A phenylalanine sits exposed on a helix of a fungal histidine phosphotransfer protein, among glutamates, lysines and other aromatic rings. That helical surface is our target, and the binder is a nanobody.

Target sequence: MDDEDDHEFSHSIVLDYFKQAETTFEDMDIALEAKNLRELSRLGHFLKGSSAAIGLRKVKATCEKIQNIGNCKDGENVLTVKDALSRIIPLLPQVKAEYFEAEEYLKTFYEEQEGR

Starting nanobody: QVQLVESGGGSVQAGGSLRLSCVASGDISSVRTLGWFRQAPGKEREGVAALRRRARITYYADSVKGRFTVSLDNAKNTVYLQMNSLKPEDTALYYCAAADDLLTRYDNLKDYDYWGQGTQVTVSA

This is the structural model for those sequences.
């Protein structure tokens, strides 16, 4: 995957992604507090897709884990609800940290464009 | 308009803890980022920690990572800075700041629209 592909996306598409990610993380926090694994899986799947489209490999990979664990699956193993929830708890701050790095990188890129 | 009022500053020995509070009021529905900055005597104001209000994404300066925790109570419109393992170099006037723009750089003073008056933190050796 070539880093230059990330530079070809329009600013408006990336801004829409930032807004979508903000809402998705808020909804993930709500779903985790409510112990709603189904909703966590749906939100993980949703953000995985948009992160893949932007080329954010780390965010995509962690969202995929959230999706699968929220479906109570780890490969071919079936997880209890308790185990699935305990595994998602550390993944939320992880995916948010990965997203932060990507957001800062993309903001820097577009700041240079707008400075002209 | 957004108003920010800090509290919780004081004097503490090295290794001690303090918890700062910042109460936000006014037209706060548009606020996207809440940040903590500090200014030590003779130095420029620097970013310490920040929190994206809705996503709860956090930022920490390298000098405070693992020691400071930023958090938010939406019901009280209050952002907190829990400061543990305090060092004399943490001595500073601590400011709360808020920004409306999603594109705010977390540690960039110029991106923040609203500022509190500051609360003094003094850490003795």
């Amino acid at each position: 995957m070539d880093d230059e592909d990330d530079h070809e996306f329009s600013h408006s598409i990336v801004l829409d992604y930032f807004k979508q990610a903000e809402t998705t993380f808020e909804d993930m926090d709500i779903a985790l507090e409510a112990k709603n694994l189904r909703e966590l899986s749906r939100l993980g799947h949703f953000l995985k897709g948009s992160s893949a489209a932007i080329g954010l490999r780390k965010v995509k990979a962690t969202c995929e884990k959230i999706q699968n664990i929220g479906n109570c699956k780890d490969g071919e193993n079936v997880l209890t609800v308790k185990d699935a929830l305990s595994r998602i708890i550390p993944l939320l701050p992880q995916v948010k940290a990965e997203y932060f790095e990507a957001e800062e990188y993309l903001k820097t890129f577009y700041e240079e464009q707008e400075g002209r | 308009q957004v108003q920010l009022v800090e509290s919780g500053g004081g004097s503490v020995q090295a290794g001690g803890s303090l918890r700062l509070s910042c109460v936000a009021s006014g037209d706060i529905s548009s606020v996207r980022t809440l940040g903590w900055f500090r200014q030590a005597p003779g130095k420029e104001r620097e970013g310490v920690a920040a929190l994206r209000r809705r996503a709860r994404i956090t930022y920490y300066a390298d000098s405070v990572k693992g020691r400071f925790t930023v958090s938010l109570d939406n019901a009280k419109n209050t952002v907190y800075l829990q400061m543990n393992s305090l060092k004399p170099e943490d001595t500073a006037l601590y400011y709360c700041a808020a920004a409306d723009d999603l594109l705010t750089r977390y540690d960039n003073l110029k991106d923040y629209d609203y500022w509190g008056q500051g609360t003094q933190v003094t850490v003795s050796a």

Every structure and binding outcome here is predicted, and none is measured. Numbering runs sequentially along each chain, without an antibody scheme.

At the start, the nanobody's CDR2 loop covers that phenylalanine, target F100, along with nearby F25 and Y99. CDR3 lays leucines against target L15 and F18, and arginines from all three loops pair with target glutamates. Each mutant is built on, and compared with, the best design so far, which we call the parent.

R105Y replaces a CDR3 arginine that forms salt bridges with target E104 and E111, lies against K107 and hydrogen-bonds to T108. Taken alone, this substitution is predicted to make binding far weaker than the parent's. The mutant has no reliable pose, but a neutral ring cannot form salt bridges, a likely reason for the loss.

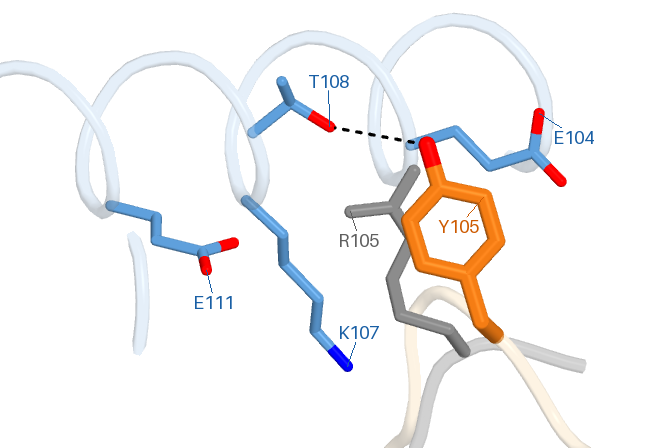
R105Y beside target E104, K107, T108 and E111, with the old side chain gray, the new one orange and target residues blue. Each close-up shows one of several predicted models, with close polar atoms joined by dashes; a bond that most other predictions lack is treated as absent in the text.

R56N+I57K changes CDR2, where R56 only grazes target D29 and K96, while I57 nestles among target F25, K96, Y99 and F100. According to the prediction, this mutant binds far worse than the parent. Its placement is uncertain. A charge pushed among aromatic rings and beside a lysine is the natural suspect, though R56N may contribute.

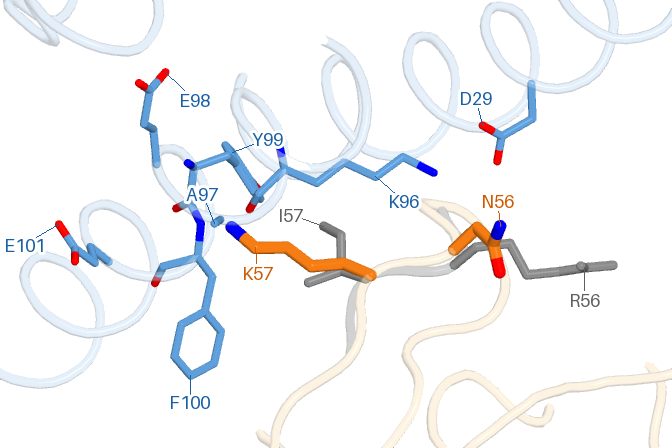
R56N+I57K overlaid on the parent's pose, near target D29, K96, Y99 and F100.

A55W swaps a CDR2 alanine that touches target E22 and F25 and hydrogen-bonds through its backbone to target K96. The mutant shows much poorer predicted binding, with no dependable arrangement on the target. Tryptophan probably needs more room than this spot offers.

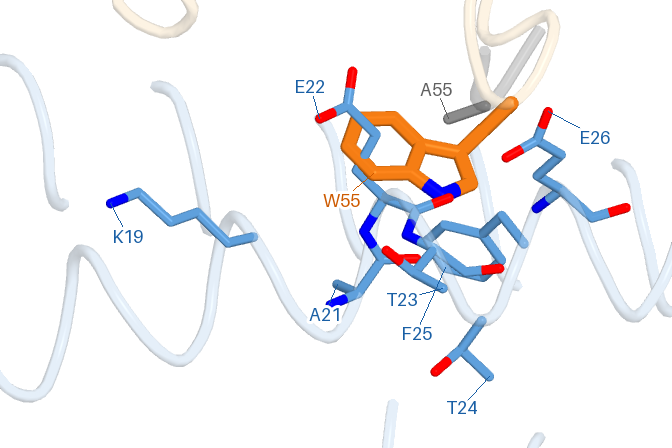
A55W overlaid on the parent's pose, near target E22, F25 and E26.

L103G+R105G removes two CDR3 side chains: the leucine resting on target L15 and F18, and the arginine bridging target E104 and E111. The pair is expected to bind less tightly than the parent. No clear pose emerges, and both lost contacts and a floppier loop could be responsible.

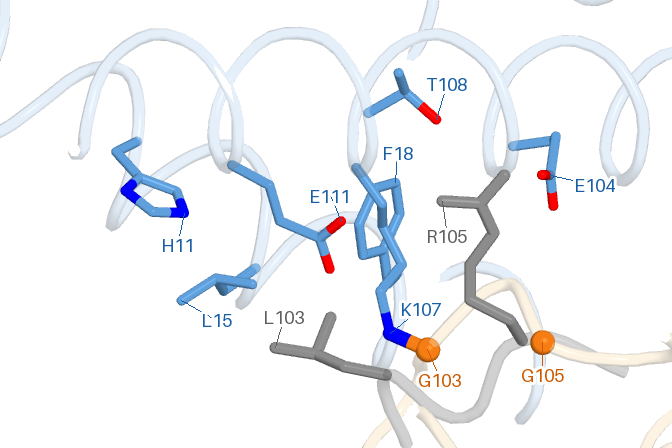
L103G+R105G with target L15, F18, E104 and E111.

L103E puts an acid in place of that same leucine on target L15 and F18. The prediction has it binding better, so it becomes the parent. The new glutamate still touches target L15 and adds a hydrogen bond to target H11. The position seems to lie at the rim of the hydrophobic patch, where a polar tip can find a partner. Both chains now have an E103.

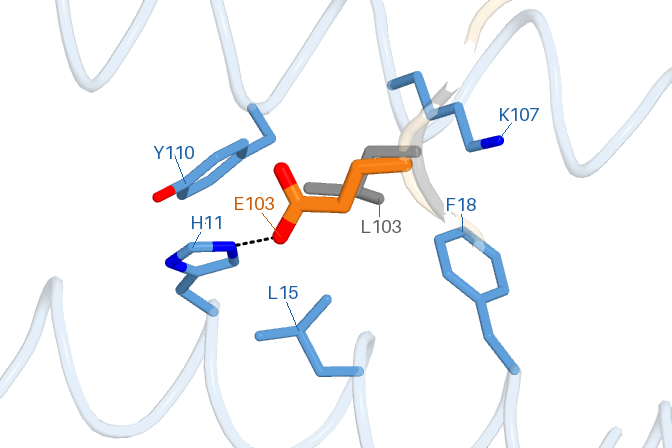
L103E with target H11, L15 and F18.

A55F returns to the CDR2 alanine, which sits against target F25 with its backbone bonded to target K96. Computed binding is far poorer, and the nanobody cannot be placed with confidence. As with tryptophan, the likely trouble is a large ring where the loop runs close to the target.

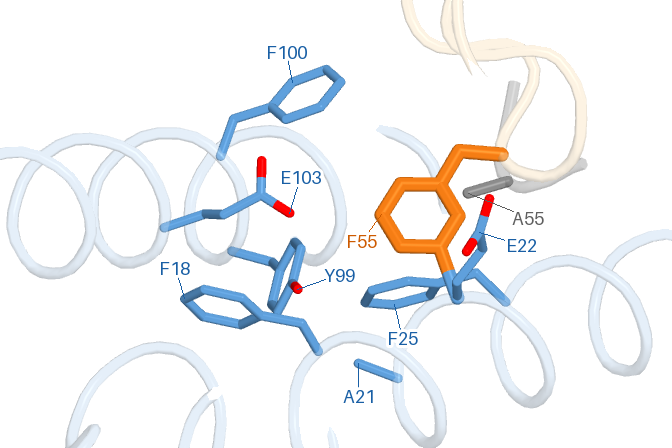
A55F with target E22, F25, Y99 and F100.

R52K+L102E alters a CDR2 arginine that pairs with target E103 near the like charge of K107, and a CDR3 leucine that covers target F18, K19 and E22 while its backbone bonds to K107. This mutant is predicted to bind far less tightly than the parent, and it yields no trustworthy pose. An acid may fit badly beside target F18 and E22, but the lysine's effect cannot be separated out.

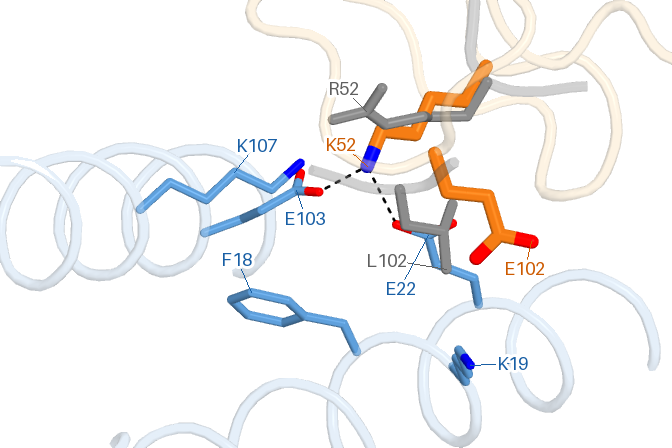
R52K+L102E with target F18, K19, E22, E103 and K107.

I57T+T58G+L102E combines that leucine substitution with changes to I57, in the target's aromatic cluster, and T58, which just brushes target F100. According to the prediction, binding is far worse. No reliable structure shows why, though making two hydrophobic contact residues polar plausibly undermines both CDR2 and CDR3.

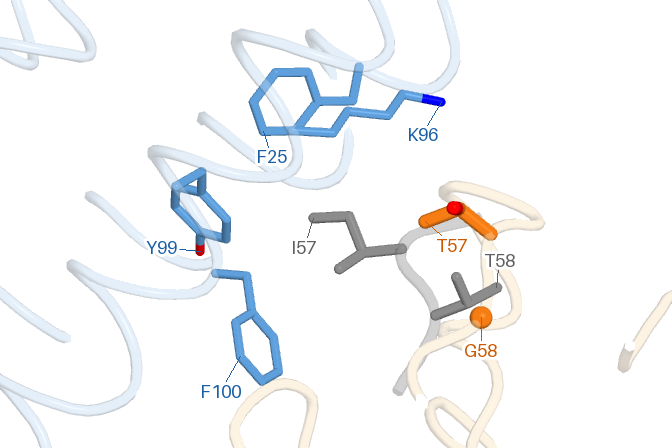
I57T and T58G overlaid on the parent's pose, with target F25, K96, Y99 and F100.

R32K+Y106W changes the CDR1 arginine paired with target E22, and the CDR3 tyrosine that leans on target F100 and hydrogen-bonds to target E103. The mutant shows poorer predicted binding. The lysine holds no lasting contact and the tryptophan merely skims target E104. Those losses apparently outweigh a new backbone hydrogen bond between binder A55 and target E22. Keeping a side chain's chemical class does not guarantee keeping its contacts.

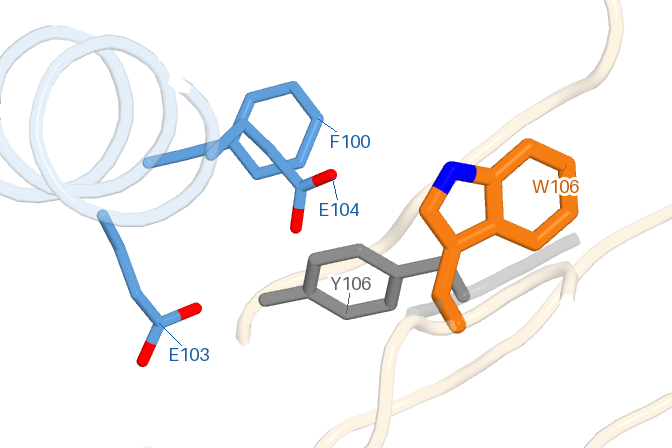
Y106W with target F100, E103 and E104.

D100T+N108R replaces two CDR3 residues, neither in steady contact with the target. Together they are expected to tighten binding, and both carry forward. R108 forms a salt bridge with target E111, and binder E103 gains one with target R116, while hydrogen bonds from binder L102 to target K107 and binder Y106 to target E103 disappear. The new charge pairs may explain the gain, though dropping an aspartate near an acidic target could also help.

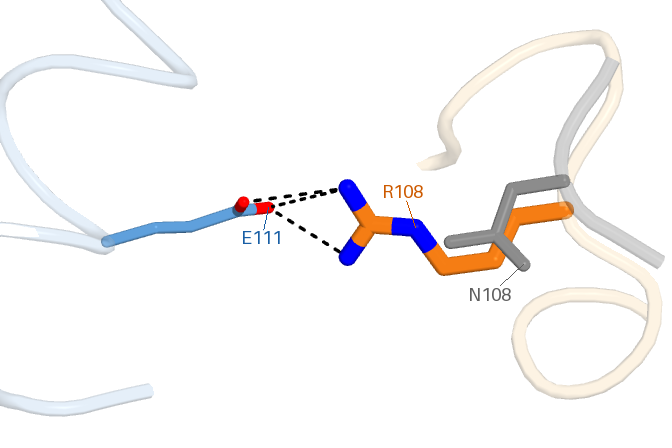
N108R with target E111.

R54Q+L102F+R105G changes the CDR2 arginine that lies along target E22 and pairs with E26, the leucine on target L15, F18 and K19, and the arginine bridging target E104 and E111. The prediction puts binding far below the parent's, with no settled pose. Losing both positive charges is a plausible cause, and the phenylalanine's own effect stays unknown.

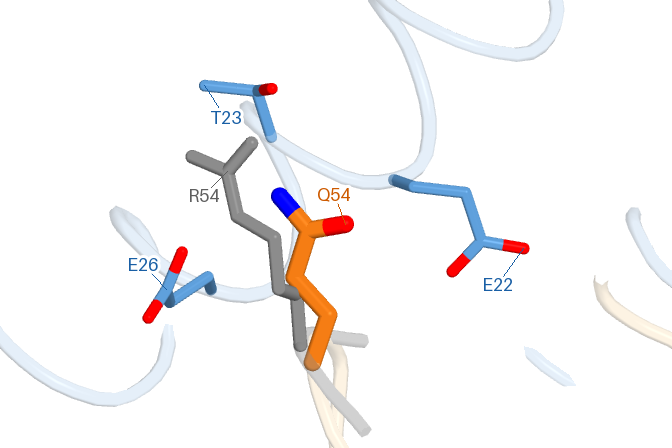
R54Q with target E22, T23 and E26.

I57A+R108I substitutes the isoleucine in the target's aromatic cluster and the new arginine paired with target E111. Modelled binding is poorer. A57 reaches only target K96, and I108 has no stable partner. The interface also shifts: binder R105 lets go of its bonds to target E104 and T108, while binder R52 picks up target F100 and E104. That rearrangement seems unable to repay the lost packing and charge pairing.

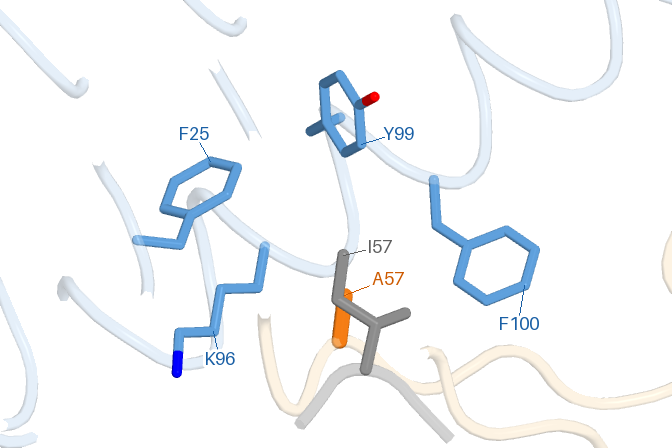
I57A with target F25, K96, Y99 and F100.

D101N+Y106V+L109P changes three CDR3 residues, of which only the tyrosine, on target F100, makes steady contact. This mutant is predicted to bind more tightly, and it becomes the parent. Valine keeps the contact with target F100, N101 and P109 stay off the target, and the backbone of binder L102 regains its bond to target K107. The contacts explain little here; proline might help by restricting the loop's shape.

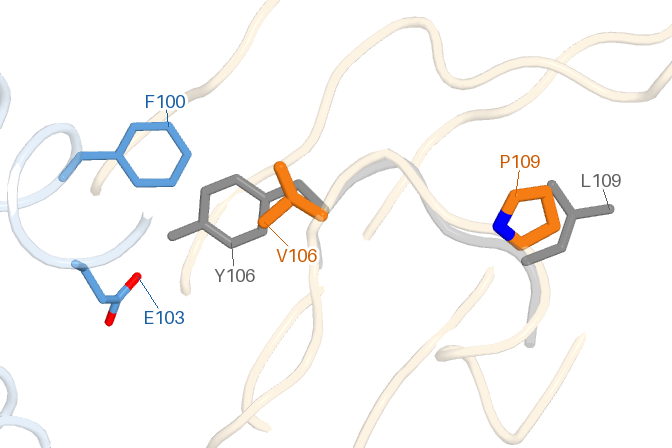
Y106V and L109P with target F100 and E103.

R52Q neutralizes the CDR2 arginine that pairs with target E103 close to target K107. According to the prediction, it binds about as well as the parent, which stays in place. Glutamine hydrogen-bonds to the same glutamate, and the backbone bond from binder L102 to target K107 drops out. Relief from repulsion by that lysine may offset the lost salt bridge.

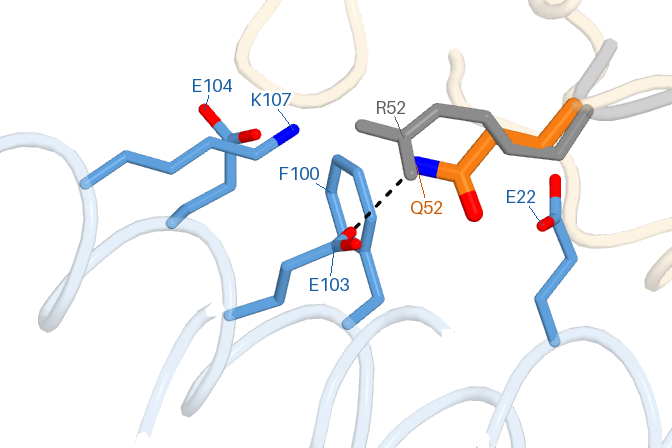
R52Q with target E22, F100, E103 and K107.

R54N+T104G+R105T replaces the arginine paired with target E26, a threonine whose backbone bonds to target K107, and the arginine bridging target E104 and E111. The mutant shows far poorer predicted binding. G104 keeps the backbone bond, and N54 and T105 still touch target E26 and E104 respectively, but without salt bridges. Target E22 switches from binder R32 to R52, and binder E103 loses target H11. The missing charges are the likeliest cause.

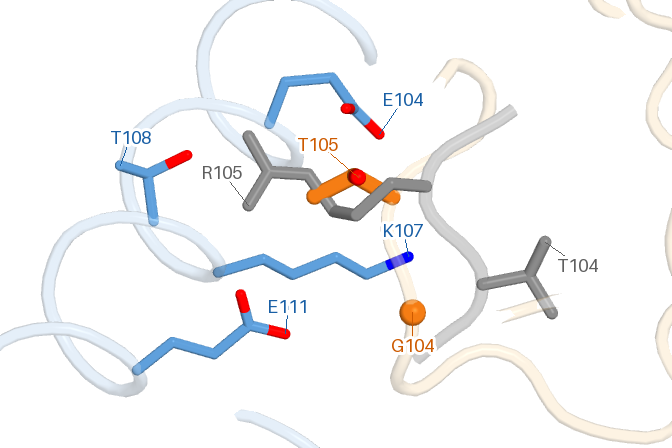
T104G and R105T with target E104, K107, T108 and E111.

R54N+R105L changes the same glutamate-binding arginines and leaves T104 alone. It is expected to bind far less tightly than the parent. N54 touches target E26, L105 lies against target E104 and K107, and the same shifts appear elsewhere. The drop therefore needs no glycine at 104, and packing seems a poor replacement for charge pairing.

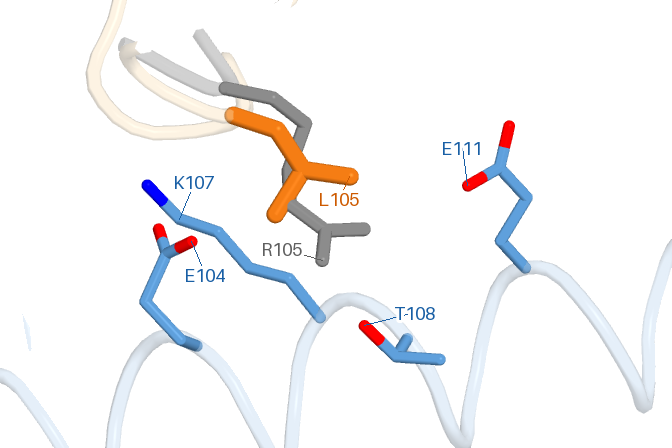
R105L with target E104, K107, T108 and E111.

The best design overall is D100T+D101N+L103E+Y106V+N108R+L109P. It is predicted to bind far better than the starting nanobody, and its interface is modelled with confidence.

Final nanobody: QVQLVESGGGSVQAGGSLRLSCVASGDISSVRTLGWFRQAPGKEREGVAALRRRARITYYADSVKGRFTVSLDNAKNTVYLQMNSLKPEDTALYYCAAATNLETRVDRPKDYDYWGQGTQVTVSA

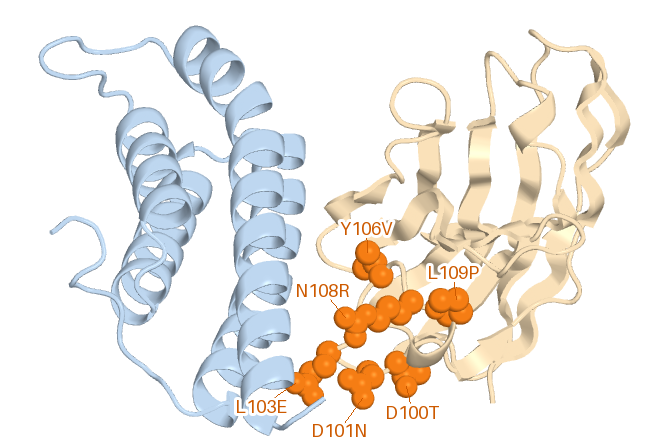
The whole final complex, with the target pale blue, the binder pale orange and side chains that differ from the start as orange spheres.

For this target, the predictions favor a compact hydrophobic center ringed by positive charges. In the binder, that means isoleucine at 57 against target F25, Y99 and F100, leucine at 102 against target L15, F18 and K19, and a small residue at 55. Binder Y59 and position 106 cover target F100, and valine suffices at 106 in the final loop.

Around that center, they favor binder arginines facing target glutamates: R32 to E22, R54 to E26, R105 to E104 and E111, and R108 to E111. The case is clearest for R105, since the others change only in combinations. Binder position 52 accepts neutral glutamine, and 103 does better with glutamate than leucine, probably by reaching target H11.

The predictions argue against large rings at binder position 55 and against removing the charge at 105. With less certainty, because the substitutions come in groups, they also disfavor a small, polar or charged residue at 57, an acid at 102 and a neutral residue at 54.